# Antibody substitutions against RBM26

The target is human RNA-binding protein 26 (RBM26): TKLELRKVPPELNNISKLNEHFSRFGTLVNLQVAYNGDPEGALIQFATYEEAKKAISSTEAVLNNRFIKVYWHRE

The starting Fv, with heavy (HC) and light (LC) chains each numbered sequentially: VH: QVQLQESGAGLVKPSETLSLTCGVAGGSFSTYYWSWIRQPPGKGLEWIGEIYHSGSYSYNPSLKSRVTISVDTSKSQFSLKLSSVTAADTAVYYCARSPAYSYNDTNWFDYWGQGTLVTVSS VL: DIQMTQSPSILSASVGDRVTITCRASQSIDSRLAWYQQKPGKAPTLVIYDASSLESGVPSRFSGTESGTEFTLTISSLQPDDFATYYCQQYDRYPMTFGQGTKLEIK

Modelled complex:
Amino acid sequence: TKLELRKVPPELNNISKLNEHFSRFGTLVNLQVAYNGDPEGALIQFATYEEAKKAISSTEAVLNNRFIKVYWHRE
Amino acid sequence: QVQLQESGAGLVKPSETLSLTCGVAGGSFSTYYWSWIRQPPGKGLEWIGEIYHSGSYSYNPSLKSRVTISVDTSKSQFSLKLSSVTAADTAVYYCARSPAYSYNDTNWFDYWGQGTLVTVSS
Amino acid sequence: DIQMTQSPSILSASVGDRVTITCRASQSIDSRLAWYQQKPGKAPTLVIYDASSLESGVPSRFSGTESGTEFTLTISSLQPDDFATYYCQQYDRYPMTFGQGTKLEIK
């Protein structure tokens, strides 16, 4: 249910911007910016797997920047 | 199979607007980013900007105040307008395609038009 | 902006030579680098993508490698058709940028 973002420009890597984009795919239960000490990283957690799957399968660019990369989070 | 072709006026006066259209034949229009790239004679390549079929765009910061890229999906065309041109804008202008299947797709330019020379001169 | 610096600017070589062209990125680009070949009066054509993957239809004498931020295009045995200008290009972030080019000339 967790997605990890990479290559987020630091000026766009904030809770308001990321919530605005990702909340349209479902209910967010966790959102962390600068994830794991990476100023370009973020963690997004949805309430359900289907919501997370919809988000990672989208062709719409995150924050209008197609170079922001979205991965399934691995522990 | 996909073919891209630039068209537009080859001569533009200083301070006026350069206007080009890229026609796309074959292949899908909807799963790709469409770019304009230019090359001044004898020099290297500069990415101008890109557009997605939805109308979402991104421009090179060095040019963004003068650039408008637009798309007409019904005609499978996208266009470039570059305002307030000077002699420095004389270049061969290419349109090009990048894949956009998912967030993690790699994005080189897989097809290019033949290029069209635009000269800025009085 | 990520600057892509190519060397050399001009390379003179003979048919049969092994040649290398280098491209250095000003910061990490995670293998998101392409090499293009351009002949006079023609559009660039893709040779290598993802730093080391050979585009379909490109002869196997072309190869790409990377080490950190340095990327190398190698032609193992130069053929007459290979004399052209070569450009590297990064696609890791906006704006997409190209190296200034390397002209490969007959000696």

All structures and outcomes here are computed predictions, with no laboratory measurement behind them.

## The third loops of HC and LC

Step 1. What is the verdict on HC Ala100→Ser?

Result: Predicted to be neutral. In CDR-H3, alanine only grazes target Thr59, and serine makes no lasting contact, so its hydroxyl seems to add nothing. The starting design remains the reference, the best so far, on which each step is built and judged.

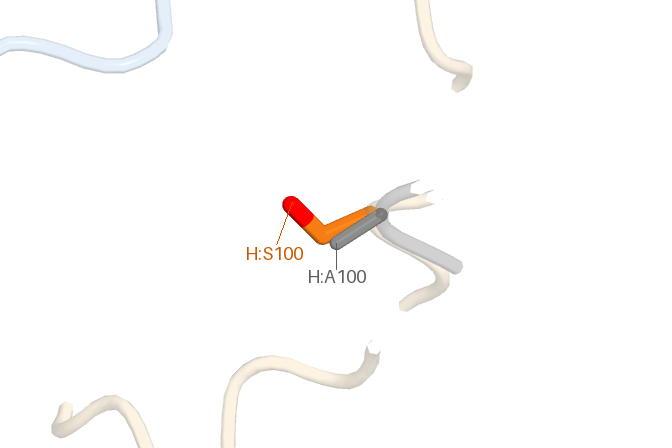
HC Ala100→Ser, with the old side chain gray and the new one orange; target residues, blue in close-ups, are too distant to appear here. Throughout, dashed lines are the polar contacts of just the one model drawn; the text follows the consensus of the predictions, so the two can differ.

Step 2. Would you expect LC Tyr91→His to help the binder engage the target?

Result: No, modelled engagement seems unaffected. Either ring at this CDR-L3 position just brushes target Phe67, which may be why the exchange matters little. The reference stands.

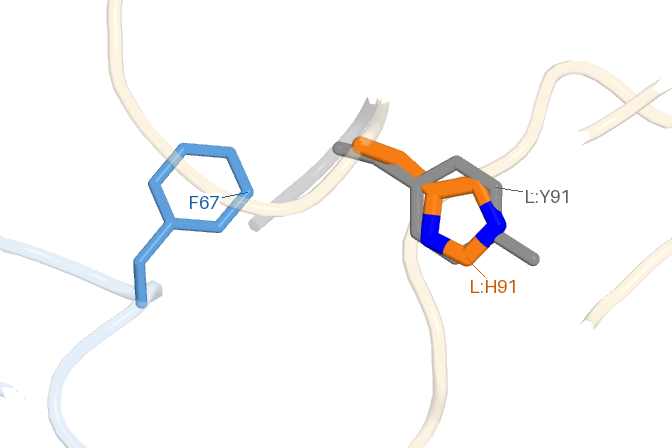
LC Tyr91→His beside target Phe67.

Step 3. Does HC Ala100→Phe make the antibody bind better?

Result: Yes, predicted binding rises greatly. Where alanine hardly reaches target Thr59, phenylalanine rests against Thr59, Ala61 and Arg66. HC Tyr52 also gains a hydrogen bond to the target's Thr59 backbone. The large ring probably fills space that alanine and serine leave empty. This becomes the reference.

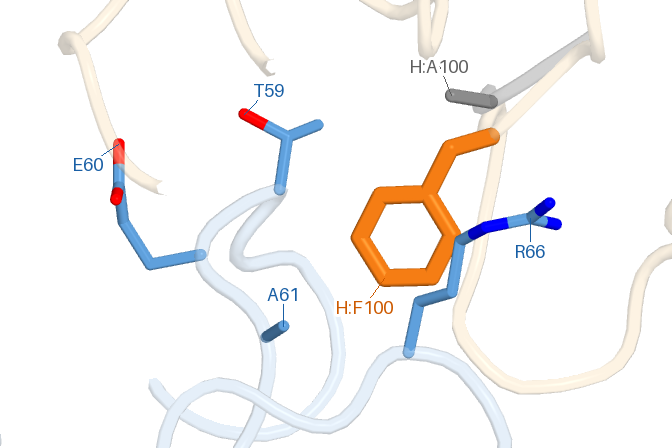
HC Ala100→Phe with target Thr59, Glu60, Ala61 and Arg66.

Step 4. What is the verdict on HC Tyr103→Val?

Result: Predicted to be detrimental. This CDR-H3 tyrosine contacts target Ile56, Ser58, Glu60, Ala61, Val62 and Val70, and hydrogen-bonds to the Glu60 backbone. Valine keeps the packing with Ile56 and Val70 and adds a backbone bond to Ser58, but seems too short and nonpolar to replace the rest. Tyrosine stays.

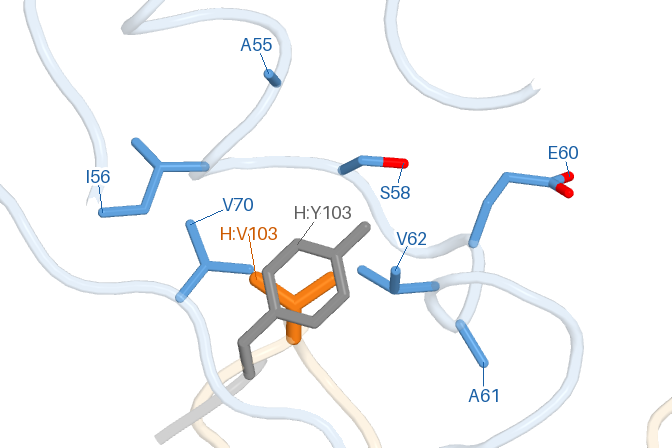
HC Tyr103→Val among target residues including Ile56, Ser58, Glu60 and Val70.

## CDR-L1 and the target's lysines

Step 5. Would you expect LC Arg32→Phe to help engagement?

Result: No, computed engagement is about the same. Arginine holds a positive charge near target Lys7 and Lys69, whereas phenylalanine is uncharged and leans on Lys69. Losses elsewhere, including a hydrogen bond from HC Asn107 to target Arg66, may offset that relief. The reference is unchanged.

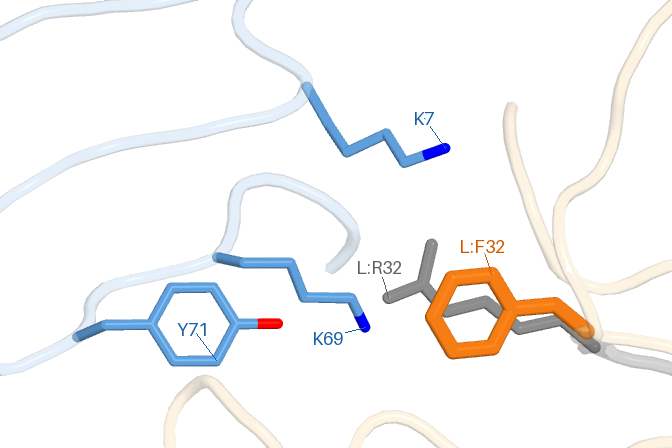
LC Arg32→Phe with target Lys7, Lys69 and Tyr71.

Step 6. Does LC Arg32→Tyr improve binding?

Result: Yes, predicted binding goes up. Tyrosine also removes the like charge, but lies against both target Lys7 and Lys69, while HC Thr106 gains contacts with target Phe67 and Lys69. Given phenylalanine's outcome, charge removal alone seems insufficient, and a ring with a polar tip may suit the lysines better. This is the new reference.

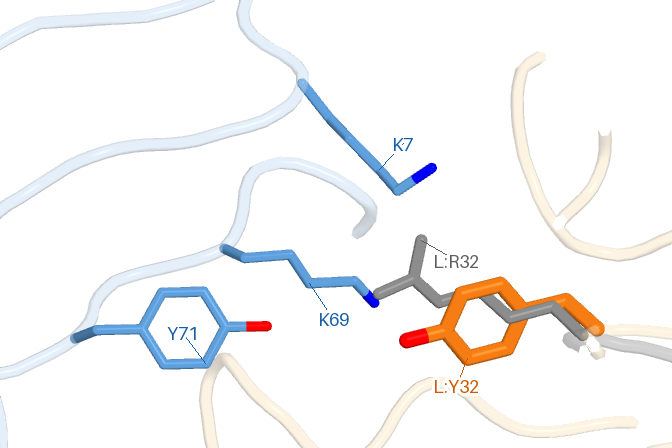
LC Arg32→Tyr with target Lys7, Lys69 and Tyr71.

## Around target Arg66 and Phe67

Step 7. What is the verdict on HC Tyr33→Asn?

Result: Predicted to be strongly detrimental. Both residues at this CDR-H1 position touch target Arg66, but a small amide probably cannot replace an aromatic face against arginine's charged group. The salt bridge from LC Asp30 to target Lys7 also disappears. The reference keeps tyrosine.

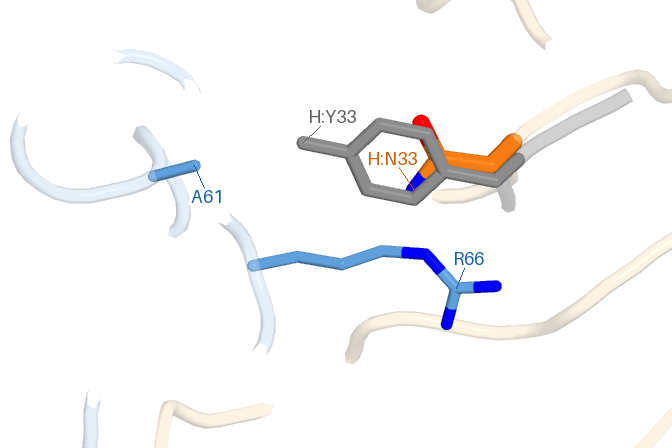
HC Tyr33→Asn with target Ala61 and Arg66.

Step 8. Would you expect LC Met96→Gln to help engagement?

Result: No, modelled engagement seems unaffected. This CDR-L3 methionine meets target Arg66 and Phe67, and glutamine, of similar length, retains the Phe67 contact. Gains and losses elsewhere may balance out. Methionine stays.

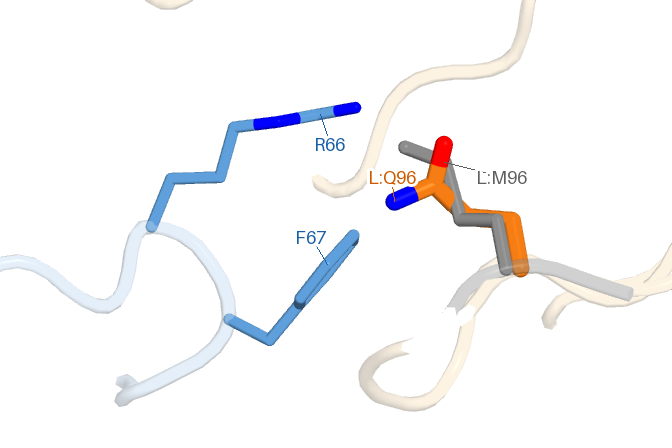
LC Met96→Gln with target Arg66 and Phe67.

Step 9. Does HC Asn107→Ser make the antibody bind better?

Result: No, predicted binding stays about the same. The backbone of this CDR-H3 asparagine hydrogen-bonds to target Arg66, which serine merely skims, so that bond appears dispensable. The reference stands.

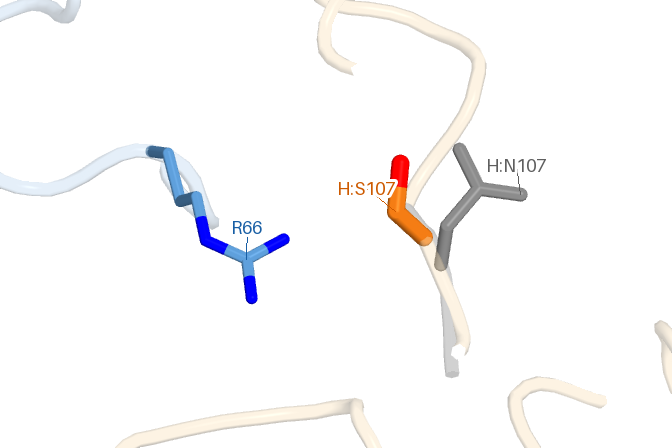
HC Asn107→Ser beside target Arg66.

Step 10. What is the verdict on HC Asn107→Gly?

Result: Predicted to be beneficial. Glycine also gives up the backbone bond and scarcely meets target Arg66 and Phe67, so its own contacts do not explain the gain. However, HC Thr106 trades a hydrogen bond with target Lys69 for one with Arg66, and the HC Tyr103 backbone bonds to Lys69. Glycine may let the loop settle in a way that asparagine and serine do not. This becomes the reference.

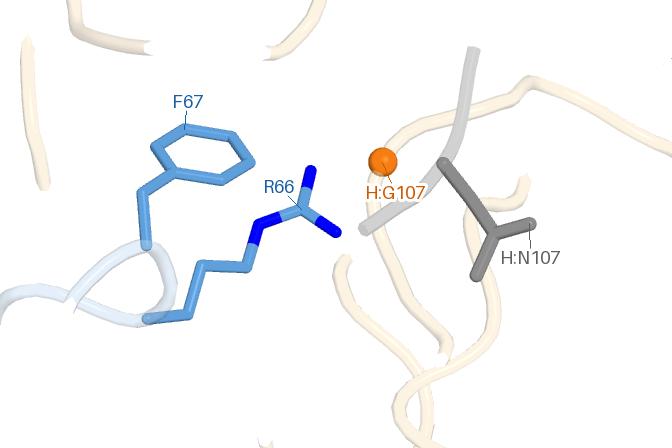
HC Asn107→Gly with target Arg66 and Phe67.

Step 11. Would you expect HC Tyr33→Gln to help engagement?

Result: No, it is expected to hinder engagement. Glutamine still reaches target Arg66, but HC Thr106 stops packing there and HC Thr31 loses its contact with target Thr59. Again an amide seems a poor stand-in for the ring, and tyrosine is retained.

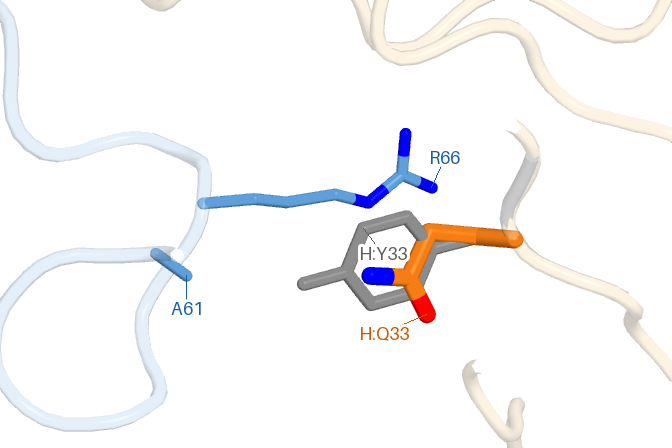
HC Tyr33→Gln with target Ala61 and Arg66.

## The HC loops along target Ile56 to Tyr71

Step 12. Does HC Tyr103→Gln improve binding?

Result: No, predicted binding is about level. Glutamine loses tyrosine's contacts with target Ile56, Ser58 and Glu60, but keeps Ala61, Val62 and Val70, adds Arg66, and hydrogen-bonds to the backbones of Val62, Asn65 and Ile68. Unlike valine, it apparently has the reach and polarity to compensate. The reference is unchanged.

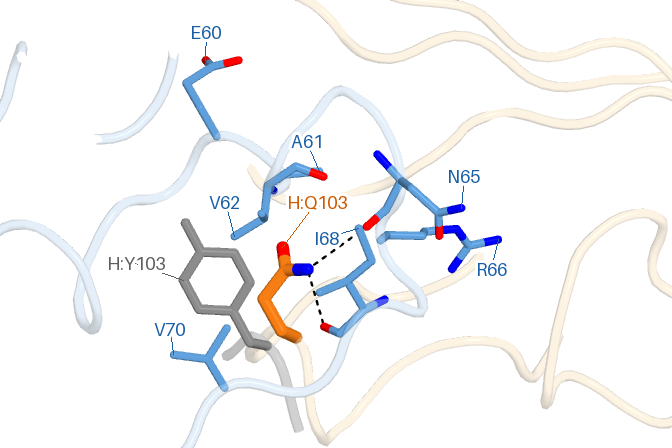
HC Tyr103→Gln among target residues including Val62, Asn65, Ile68 and Val70.

Step 13. What is the verdict on HC Tyr33→Glu?

Result: Predicted to be strongly detrimental. Like tyrosine, glutamate touches target Arg66, yet it forms no salt bridge despite its opposite charge. HC Glu50 already pairs with that arginine, so a second acid may be costly to bury and offer little in exchange for the ring. Tyrosine stays.

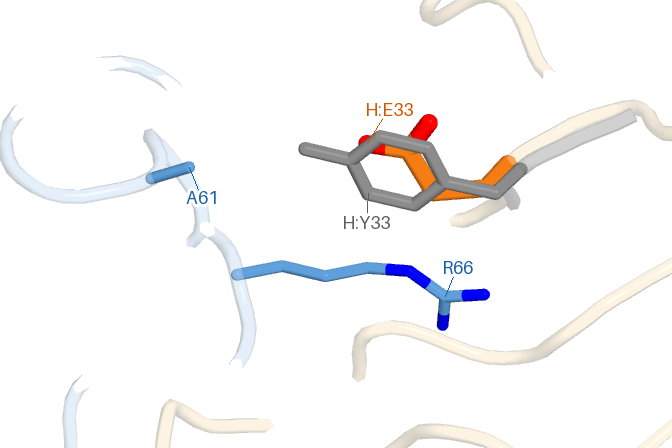
HC Tyr33→Glu with target Ala61 and Arg66.

Step 14. Would you expect HC Asn104→Leu to help engagement?

Result: No, it is predicted to hinder engagement. This CDR-H3 asparagine hydrogen-bonds to the backbone of target Val70 and sits against Tyr71, both in a strand. Leucine, whose side chain cannot form such a bond, holds no stable contact. A new salt bridge from HC Asp105 to target Lys69 apparently fails to make up the loss, and the reference stands.

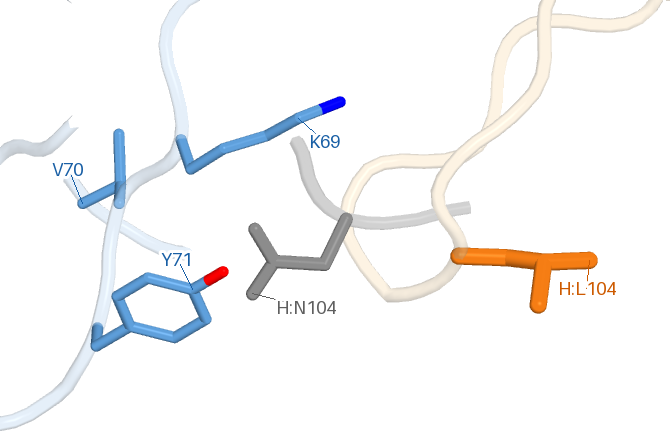
HC Asn104→Leu with target Lys69, Val70 and Tyr71.

## The whole interface

The best design is the reference from step 10, which carries HC Ala100→Phe, LC Arg32→Tyr and HC Asn107→Gly. It is predicted to bind far better than the start, and its interface is modelled with confidence.

Its sequence: VH: QVQLQESGAGLVKPSETLSLTCGVAGGSFSTYYWSWIRQPPGKGLEWIGEIYHSGSYSYNPSLKSRVTISVDTSKSQFSLKLSSVTAADTAVYYCARSPFYSYNDTGWFDYWGQGTLVTVSS VL: DIQMTQSPSILSASVGDRVTITCRASQSIDSYLAWYQQKPGKAPTLVIYDASSLESGVPSRFSGTESGTEFTLTISSLQPDDFATYYCQQYDRYPMTFGQGTKLEIK

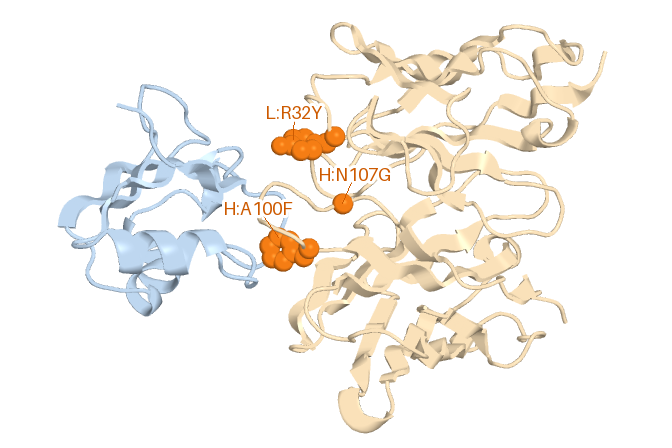
The final complex, with the target pale blue, the binder pale orange and the side chains that differ from the start as orange spheres.

Against the target loop from Thr59 to Phe67, the predictions favor aromatic side chains: phenylalanine at HC 100 and tyrosine at HC 33, both meeting target Arg66 alongside the salt bridge from HC Glu50. They favor a long side chain with a polar tip at HC 103, either tyrosine or glutamine, and asparagine at HC 104 to bond with the target's strand backbone. Glycine is preferred at HC 107, perhaps for its flexibility. Facing target Lys7 and Lys69, tyrosine does best of the residues tried at LC 32, while LC Asp30 and Asp92 pair with Lys7.

The substitutions tried at LC 91 and LC 96, beside target Phe67, make little predicted difference. The predictions argue against an amide or acid at HC 33, a small residue at HC 100, and nonpolar replacements such as valine at HC 103 or leucine at HC 104, which give up side-chain hydrogen bonds to the target's backbone.